Side-chain substitutions in a nanobody against a DUF4262 protein

The target is a DUF4262 domain-containing protein from Gammaproteobacteria: MSDVMGKVEDDIKKHGWHVLSVFSKDAPSFSYSIGFTETLDHPEIIMSGLDTSLMHSLINDIGQLIRNGQRFTNNQLSEEVIKGYPVKFSKISELNKEEYLRAAVSIYSIEKFDALQCIWPDKEGKFQEESNTAQEVLS

The starting nanobody, numbered sequentially and not by an antibody scheme: EVQLVESGGGLVQPGGSLTLSCAASGFTFDDYNMAWYRQAPGKKRELVAFIFTNGYIKYMDSVKGRFTISRDNAKNSVYLQMNSLRAEDTAVYYCAASSTSDNDFSWGQGTLVTVSS

Backbone model:
Amino acid sequence: MSDVMGKVEDDIKKHGWHVLSVFSKDAPSFSYSIGFTETLDHPEIIMSGLDTSLMHSLINDIGQLIRNGQRFTNNQLSEEVIKGYPVKFSKISELNKEEYLRAAVSIYSIEKFDALQCIWPDKEGKFQEESNTAQEVLS
Amino acid sequence: EVQLVESGGGLVQPGGSLTLSCAASGFTFDDYNMAWYRQAPGKKRELVAFIFTNGYIKYMDSVKGRFTISRDNAKNSVYLQMNSLRAEDTAVYYCAASSTSDNDFSWGQGTLVTVSS
């Protein structure tokens, strides 16, 4: 954790945020931002259920969109993250912030930031909370 | 059952070009995102390019502008055109298929690309 925390702090200073990935064999892997709160005045973003390299890249894209003036809020749909492919942003419960965004909670305290999950639709275009998708929905 | 068969790998000189192909079967191709990954000796497998079902594309930075991923849904195939090849592009290249409704990533056997003088 201390080596990870040093890298996190360095990335925030140098790039404005860090993207942390958590691998799991028994549950979907997930990735989340640390630093959007501090440098962009925006909720942190979490994704789950895709390859972690892809999620890392998409969270960086979201950070650039926010830096360039976009804001994302609860229940908002967007086709800008993946051009022409809708994603939905959903607010993360306080319990799930603590369970999943542990490094961000350690740095900022749970009451000092909000988080949104970036959710993509299934092949039928549905954003189901308990669905057949690989992603865990954390509302 | 998902099957992915890569072809087109080989030995090429720096600055040269290669086209990799991946033939897919056993699933509804149009419903799957497709990707190329690579693994150099002693390194982790890394994403090279990802193409979504709607045609949107993500490239890793080091290949952007040199590599082009494309898909042909009528032929159930995905391609990687590699130009301006460098020694650091030497790796086994893997075709991958991913459904947004499924935890399973499917992988091909890989095709070796060697960039050497």
């Amino acid at each position: 954790m201390s080596d990870v925390m040093g890298k996190v702090e360095d990335d925030i200073k140098k790039h404005g945020w860090h993207v942390l990935s958590v691998f799991s064999k028994d549950a979907p892997s997930f990735s989340y931002s640390i630093g959007f709160t501090e440098t962009l005045d925006h909720p942190e973003i979490i994704m789950s259920g895709l390859d972690t390299s892809l999620m890392h890249s998409l969270i960086n894209d979201i950070g650039q969109l926010i830096r360039n003036g976009q804001r994302f809020t609860n229940n908002q749909l967007s086709e800008e993250v993946i051009k022409g492919y809708p994603v939905k942003f959903s607010k993360i419960s306080e319990l799930n912030k603590e369970e999943y965004l542990r490094a961000a909670v350690s740095i900022y305290s749970i009451e000092k930031f909000d988080a949104l999950q970036c959710i993509w639709p299934d092949k039928e275009g549905k954003f189901q909370e308990e669905s057949n998708t690989a992603q865990e929905v954390l509302s | 059952e998902v099957q992915l068969v890569e072809s087109g790998g080989g030995l090429v000189q720096p600055g040269g070009s290669l086209t990799l192909s991946c033939a897919a079967s056993g699933f509804t191709f149009d419903d799957y995102n497709m990707a190329w990954y690579r693994q150099a000796p002693g390194k982790k497998r890394e994403l090279v390019a990802f193409i979504f079902t709607n045609g949107y594309i993500k490239y890793m930075d080091s290949v952007k502008g040199r590599f082009t991923i494309s898909r042909d849904n009528a032929k159930n195939s995905v391609y990687l055109q590699m130009n301006s090849l460098r020694a650091e592009d030497t790796a086994v290249y893997y075709c991958a298929a991913s459904s947004t409704s499924d935890n399973d990533f499917s992988w091909g056997q890989g095709t070796l690309v060697t960039v050497s003088s």

None of these binders has been made or tested, and all structures and effects on binding are predictions.

The first trial makes T100I+S101G in the binder's CDR3 loop, and the modelled interface improves. Thr100 only grazes the target, whereas Ile100 rests against target Tyr85 and Lys123, whose ring and long carbon chain suit a nonpolar neighbour. Position 101 makes only faint contact as either serine or glycine. The two substitutions arrive together, so neither can be credited alone, and both enter the working design, the best variant so far.

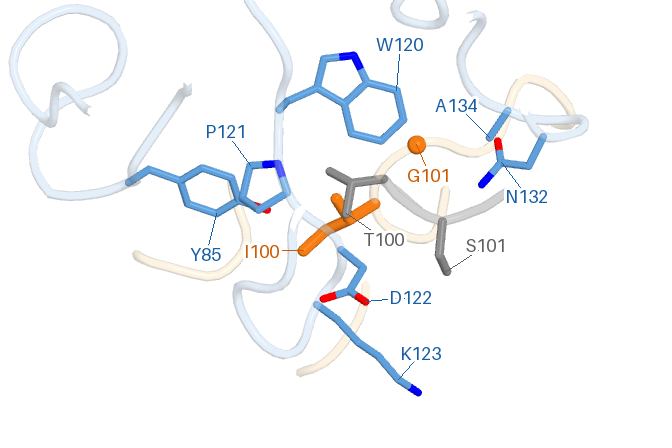
T100I+S101G, with old side chains in gray, new in orange, and target residues, including Tyr85, Trp120 and Lys123, in blue. Here and below, any dashes link polar atoms that lie close in one sampled model; the text counts only contacts that most of the models share.

Trial 2 puts G101N into that design and is predicted to impair binding. Gly101 lies lightly beside target Trp120 and Ala134, while asparagine presses against target Asp122 and Lys123. The added contact does not help, perhaps because the loop needs the small size or backbone freedom of glycine. Gly101 stays.

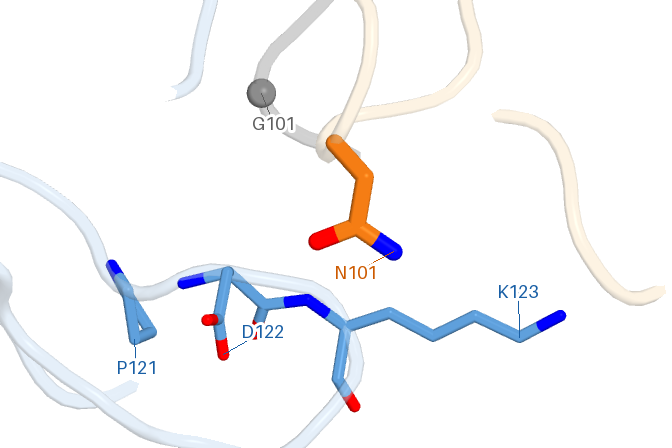
G101N near target Pro121, Asp122 and Lys123, with the old binder laid onto the new pose.

In trial 3, F50Y in CDR2 leaves predicted binding about the same. Either ring lies against Leu54 in a target helix, and the added hydroxyl finds no hydrogen-bond partner on the target. Binder Ile100 loses its contact with target Lys123 at no evident cost. The working design keeps Phe50.

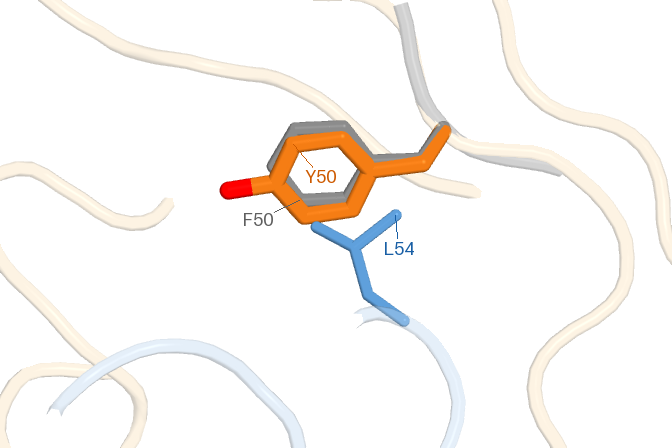
F50Y beside target Leu54.

Trial 4 alters CDR2 and CDR3 with Y56W+N103Q, and the modelled interface deteriorates. Trp56 keeps the tyrosine's contacts with target Ile82 and Lys83 and adds Leu58. Gln103 reaches beyond target Gly49 to Leu50, Trp120 and Ala134. Meanwhile, binder Phe52 parts from target Leu54. The larger side chains may disturb the fit around them, but their effects cannot be separated, and neither is kept.

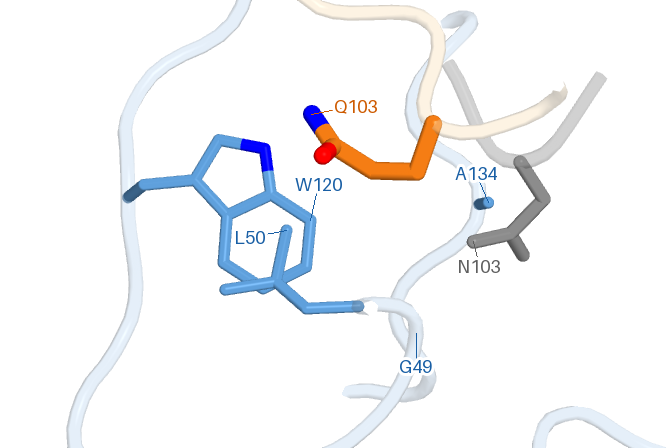
N103Q among target Gly49, Leu50, Trp120 and Ala134, with the old binder laid onto the new pose.

I100Y, in trial 5, is predicted to stabilize the complex. This CDR3 side chain keeps its contact with target Lys123 and exchanges target Tyr85 for Asp122. A tyrosine offers a broad face to a lysine chain and has a polar tip, which plausibly suits this charged loop. Tyr100 joins the working design.

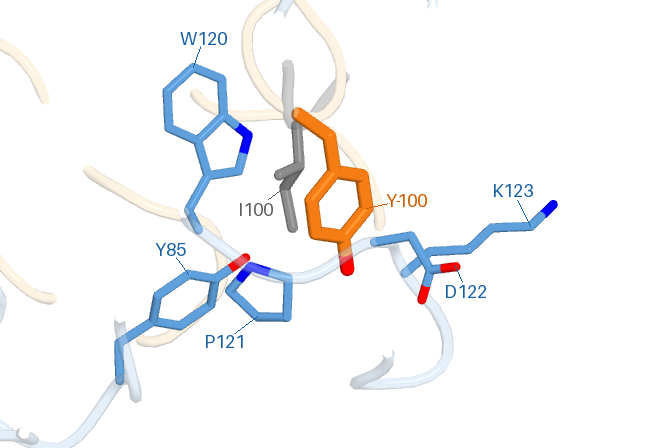
I100Y with target Tyr85 and the loop from Trp120 to Lys123.

Trial 6 makes N54D in CDR2, which is predicted to impair binding severely. Asn54 hydrogen-bonds to the backbone of target Lys83 and leans on target Tyr85. The variant cannot be placed reliably on the target, so its contacts are unknown. Aspartate has nearly the same shape, but it is charged and lacks the amide's hydrogen-bond donor, a likely handicap if the partner is a backbone carbonyl. Asn54 is retained.

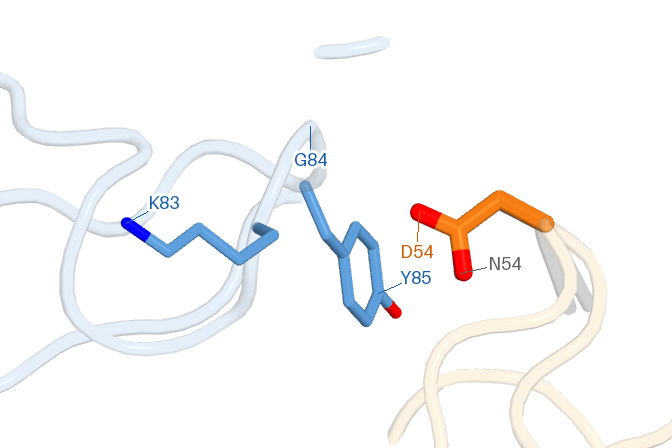
N54D with target Lys83, Gly84 and Tyr85.

Trial 7 repeats G101N, now beside binder Tyr100, and the modelled interface deteriorates. Glycine's glancing contacts with target Gly49, Leu50, Trp120 and Ala134 give way to equally faint ones with Asp122 and Lys123, and binder Lys58 loses touch with target Leu58. The same outcome in two backgrounds suggests that the preference belongs to position 101 itself, which remains glycine.

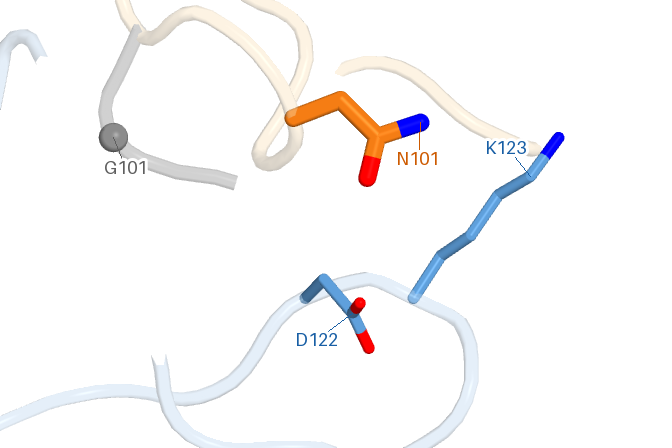
G101N near target Asp122 and Lys123, with the old binder superimposed on the new pose.

In trial 8, K58S in CDR2 is predicted to destabilize the complex greatly. Lys58 lies along a target helix, touching Leu54 and Leu58, hydrogen-bonding to Ser57 and forming a salt bridge with Asp61. Serine hydrogen-bonds to Ser57 and Asp61 but gives up the nonpolar contacts and the charge. New polar links appear elsewhere, including a salt bridge from binder Lys64 to target Asp61, yet they do not compensate. The lysine stays.

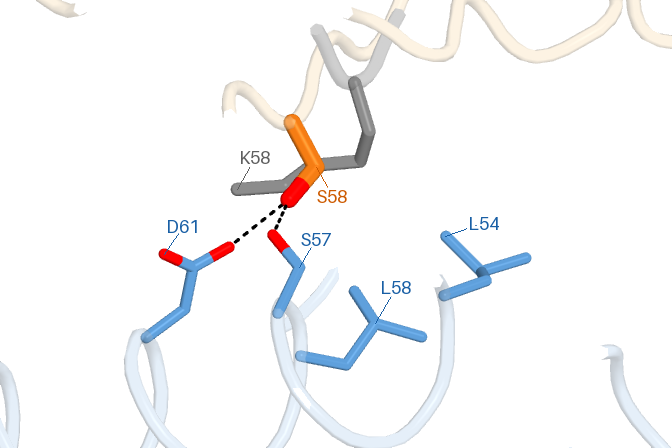
K58S against target Leu54, Ser57, Leu58 and Asp61.

With Y100V in trial 9, predicted binding is essentially unchanged. Valine touches target Tyr85 and Lys123, where tyrosine touches Asp122 and Lys123, so an aromatic ring seems dispensable here. Isoleucine has the same partners as valine, and the contacts do not explain why only valine matches tyrosine. The working design keeps Tyr100.

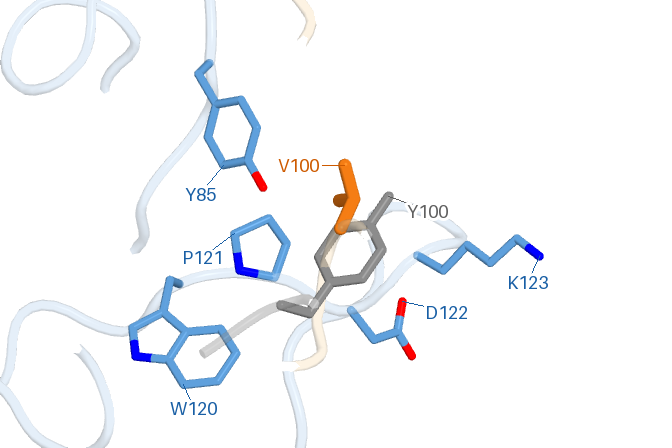
Y100V with target Tyr85 and the loop from Trp120 to Lys123.

Trial 10 makes K58L, and the modelled interface deteriorates sharply. The new leucine still meets target Leu58, but it loses target Leu54 and cannot bond to Ser57 or Asp61. Binder Phe52 and Asn54 also lose packing, although Tyr56 gains a hydrogen bond to the backbone of target Val81. Nonpolar bulk alone appears insufficient against this partly polar helix, and the substitution is dropped.

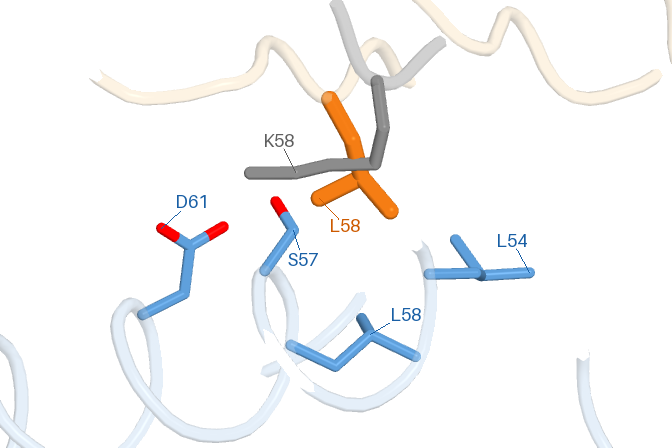
K58L against target Leu54, Ser57, Leu58 and Asp61.

S99E in CDR3, the substitution of trial 11, is predicted to improve binding greatly. Ser99 has no lasting contact with the target, whereas the longer, negatively charged glutamate forms a salt bridge with target Lys123. Hydrogen bonds also appear from binder Thr53 and the Asn54 backbone to target Tyr85, and from binder Tyr100 to the backbone of target Pro121. The charge pair may thus help seat both CDR2 and CDR3. Glu99 is carried forward.

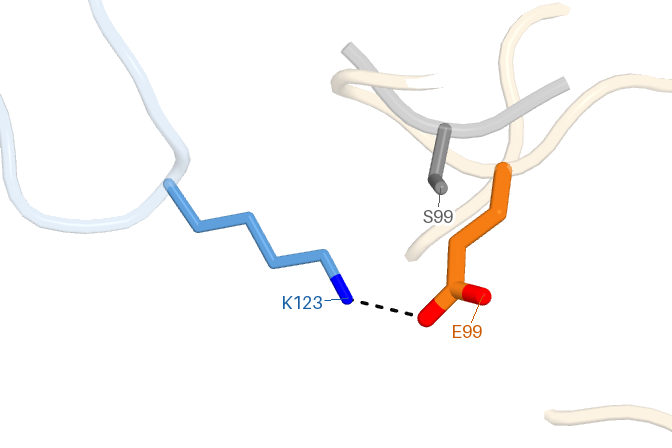
S99E beside target Lys123.

Trial 12 introduces N103F in CDR3 and is predicted to destabilize the complex severely. In the working design, Asn103 now nestles against target Gly49 and Leu50 and hydrogen-bonds to the backbone of Leu50 and Asp51. Phenylalanine keeps the packing and adds target Trp120, but its ring cannot make those bonds. It probably covers backbone groups without satisfying them, and Asn103 stays.

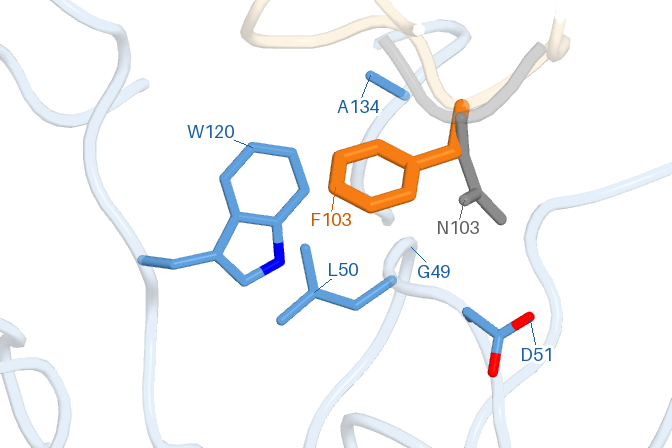
N103F among target Gly49, Leu50, Asp51, Trp120 and Ala134.

In trial 13, F52M in CDR2 makes the modelled interface deteriorate markedly. Phe52 spans target Leu54, Ile82 and Tyr85, while methionine holds only Tyr85. The backbone of binder Asn54 also loses its bond to that tyrosine, and binder Lys58 shifts its packing from target Leu58 to Ser57. A flat, rigid ring seems to fill this hydrophobic patch better than a flexible chain. Phe52 is retained.

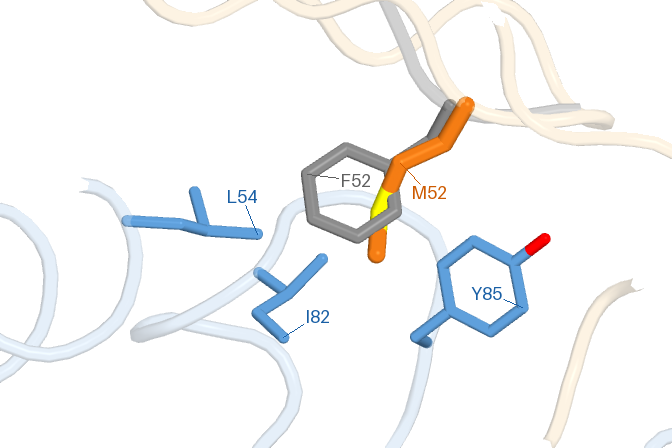
F52M with target Leu54, Ile82 and Tyr85.

Trial 14 changes the next CDR2 residue with T53P, which is predicted to improve binding. Proline gives up the threonine's hydrogen bond to target Tyr85 and merely brushes that residue, and binder Phe52 loses contact with target Leu54. These contacts do not explain the gain. One possibility is that proline, by restricting the backbone, holds the loop in a suitable shape. Pro53 enters the working design.

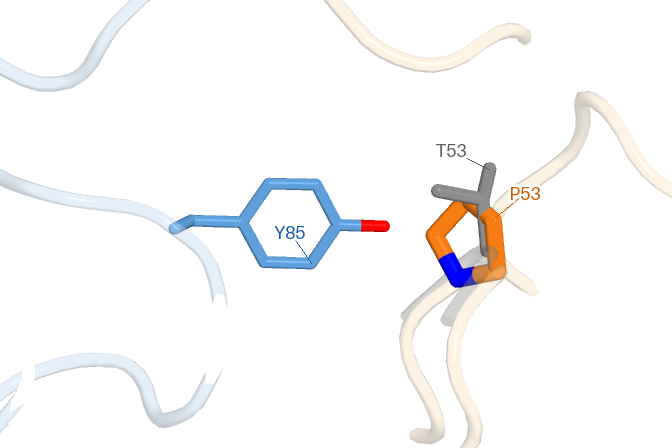
T53P beside target Tyr85.

K58Q, in trial 15, leaves the predicted stability of the complex about level. Like lysine, glutamine runs along target Leu54, Ser57 and Leu58 and bonds to Ser57, and it replaces the salt bridge to Asp61 with a hydrogen bond. Taken with serine and leucine, this suggests that the position needs length and a polar tip more than a charge. Lys58 remains in place.

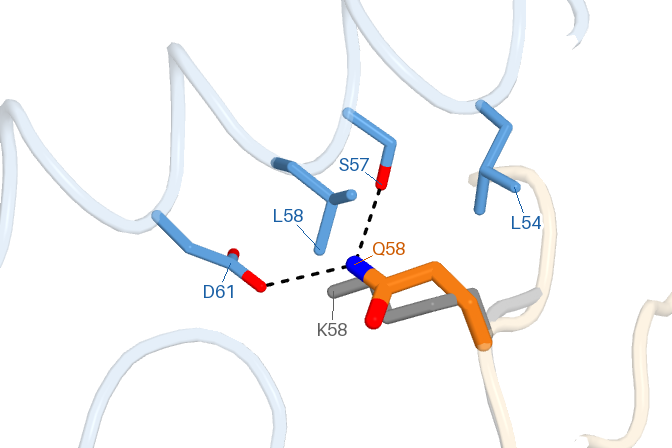
K58Q against target Leu54, Ser57, Leu58 and Asp61.

Trial 16 makes N103G, which is predicted to impair binding heavily. Without a side chain, the position loses its snug contact with target Gly49 and Leu50 and its hydrogen bond to the Asp51 backbone, and only skims Gly49 and Ala134. Both glycine and phenylalanine fare badly here, which points to the fit and bonding of the small amide. The working design keeps Asn103.

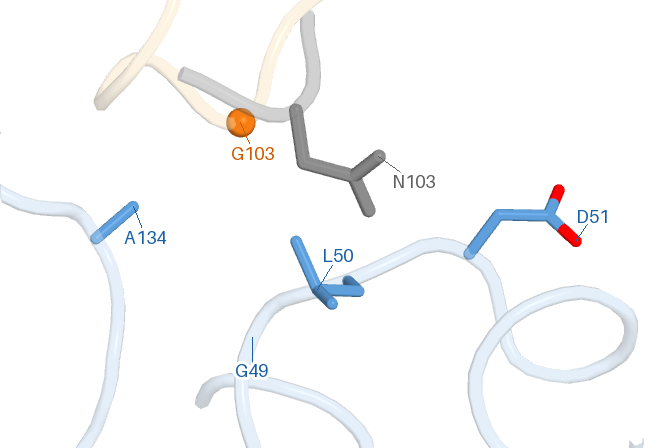
N103G with target Gly49, Leu50, Asp51 and Ala134.

In trial 17, F52L+G101Q is predicted to destabilize the complex greatly. Leu52 keeps target Tyr85 but loses Ile82. Gln101 preserves glycine's backbone hydrogen bond with target Ala134, adds contacts with Asp122, Lys123, Asn132 and Thr133, and bonds to the backbone of Lys123 and Asn132. As with F52M, binder Asn54 loses its backbone bond to target Tyr85, and binder Lys58 leaves target Leu58. Either substitution could be responsible, since other replacements at each position are unfavorable alone. Neither is kept.

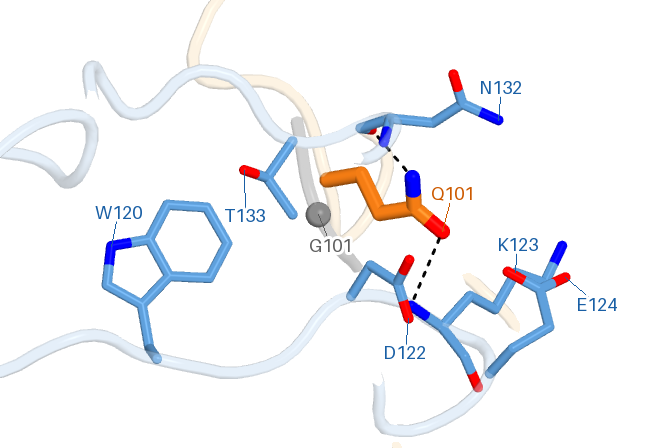
G101Q among target residues including Asp122, Lys123, Asn132 and Thr133.

Trial 18 makes N54H+N103L, and the modelled interface deteriorates steeply. His54 stays against target Tyr85 but loses the hydrogen bonds to it and to the Lys83 backbone. Leu103 touches target Gly49 and Ala134, with no bond to the Asp51 backbone. The loss of both amides is a plausible cause, though the cost cannot be divided between them. Both asparagines stay.

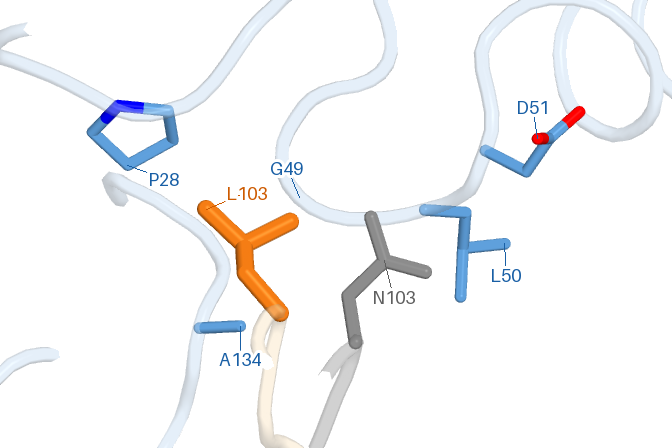
N103L with target residues including Gly49, Leu50, Asp51 and Ala134.

The best design overall is the working design from trial 14, which carries T53P+S99E+T100Y+S101G. Its interface is modelled with confidence, and it is predicted to bind far better than the starting nanobody.

Its sequence is: EVQLVESGGGLVQPGGSLTLSCAASGFTFDDYNMAWYRQAPGKKRELVAFIFPNGYIKYMDSVKGRFTISRDNAKNSVYLQMNSLRAEDTAVYYCAASEYGDNDFSWGQGTLVTVSS

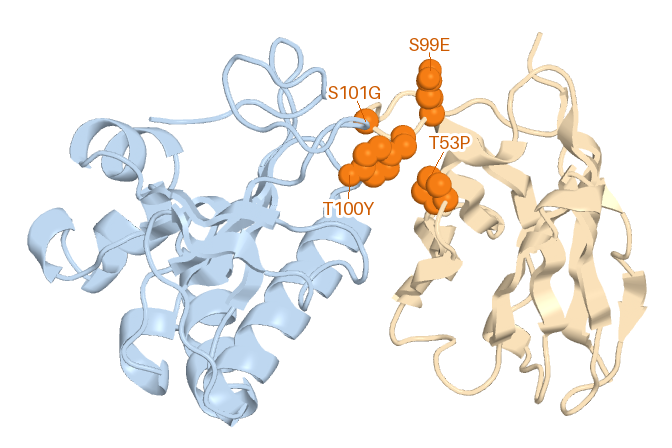
The final complex, with the target in pale blue, the binder in pale orange, and side chains that differ from the start as orange spheres.

Against this target, the predictions favor a CDR2 that combines aromatic rings with well-placed polar groups. Binder Phe50 covers target Leu54, where tyrosine does about as well, and binder Phe52 and Tyr56 cover target Ile82, Lys83 and Tyr85. Proline is favored at 53, a neutral amide at 54 to meet the target backbone, and a long, polar-tipped lysine or glutamine at 58 to reach target Ser57 and Asp61. Framework Tyr37, Leu47 and Met60 also touch the target, but no trial varies them.

In CDR3, the predictions favor glutamate at 99, which pairs with target Lys123 when introduced, although that salt bridge is not among the final model's contacts. They favor tyrosine at 100, with valine comparable where tried, glycine at 101, and asparagine at 103 to bond to the backbone at target Asp51. They disfavor methionine at 52, aspartate at 54, a short or purely nonpolar side chain at 58, asparagine at 101, and either a bulky ring or no side chain at 103. Extra contact alone is a poor guide to predicted binding, especially when it costs a hydrogen bond to the target's backbone.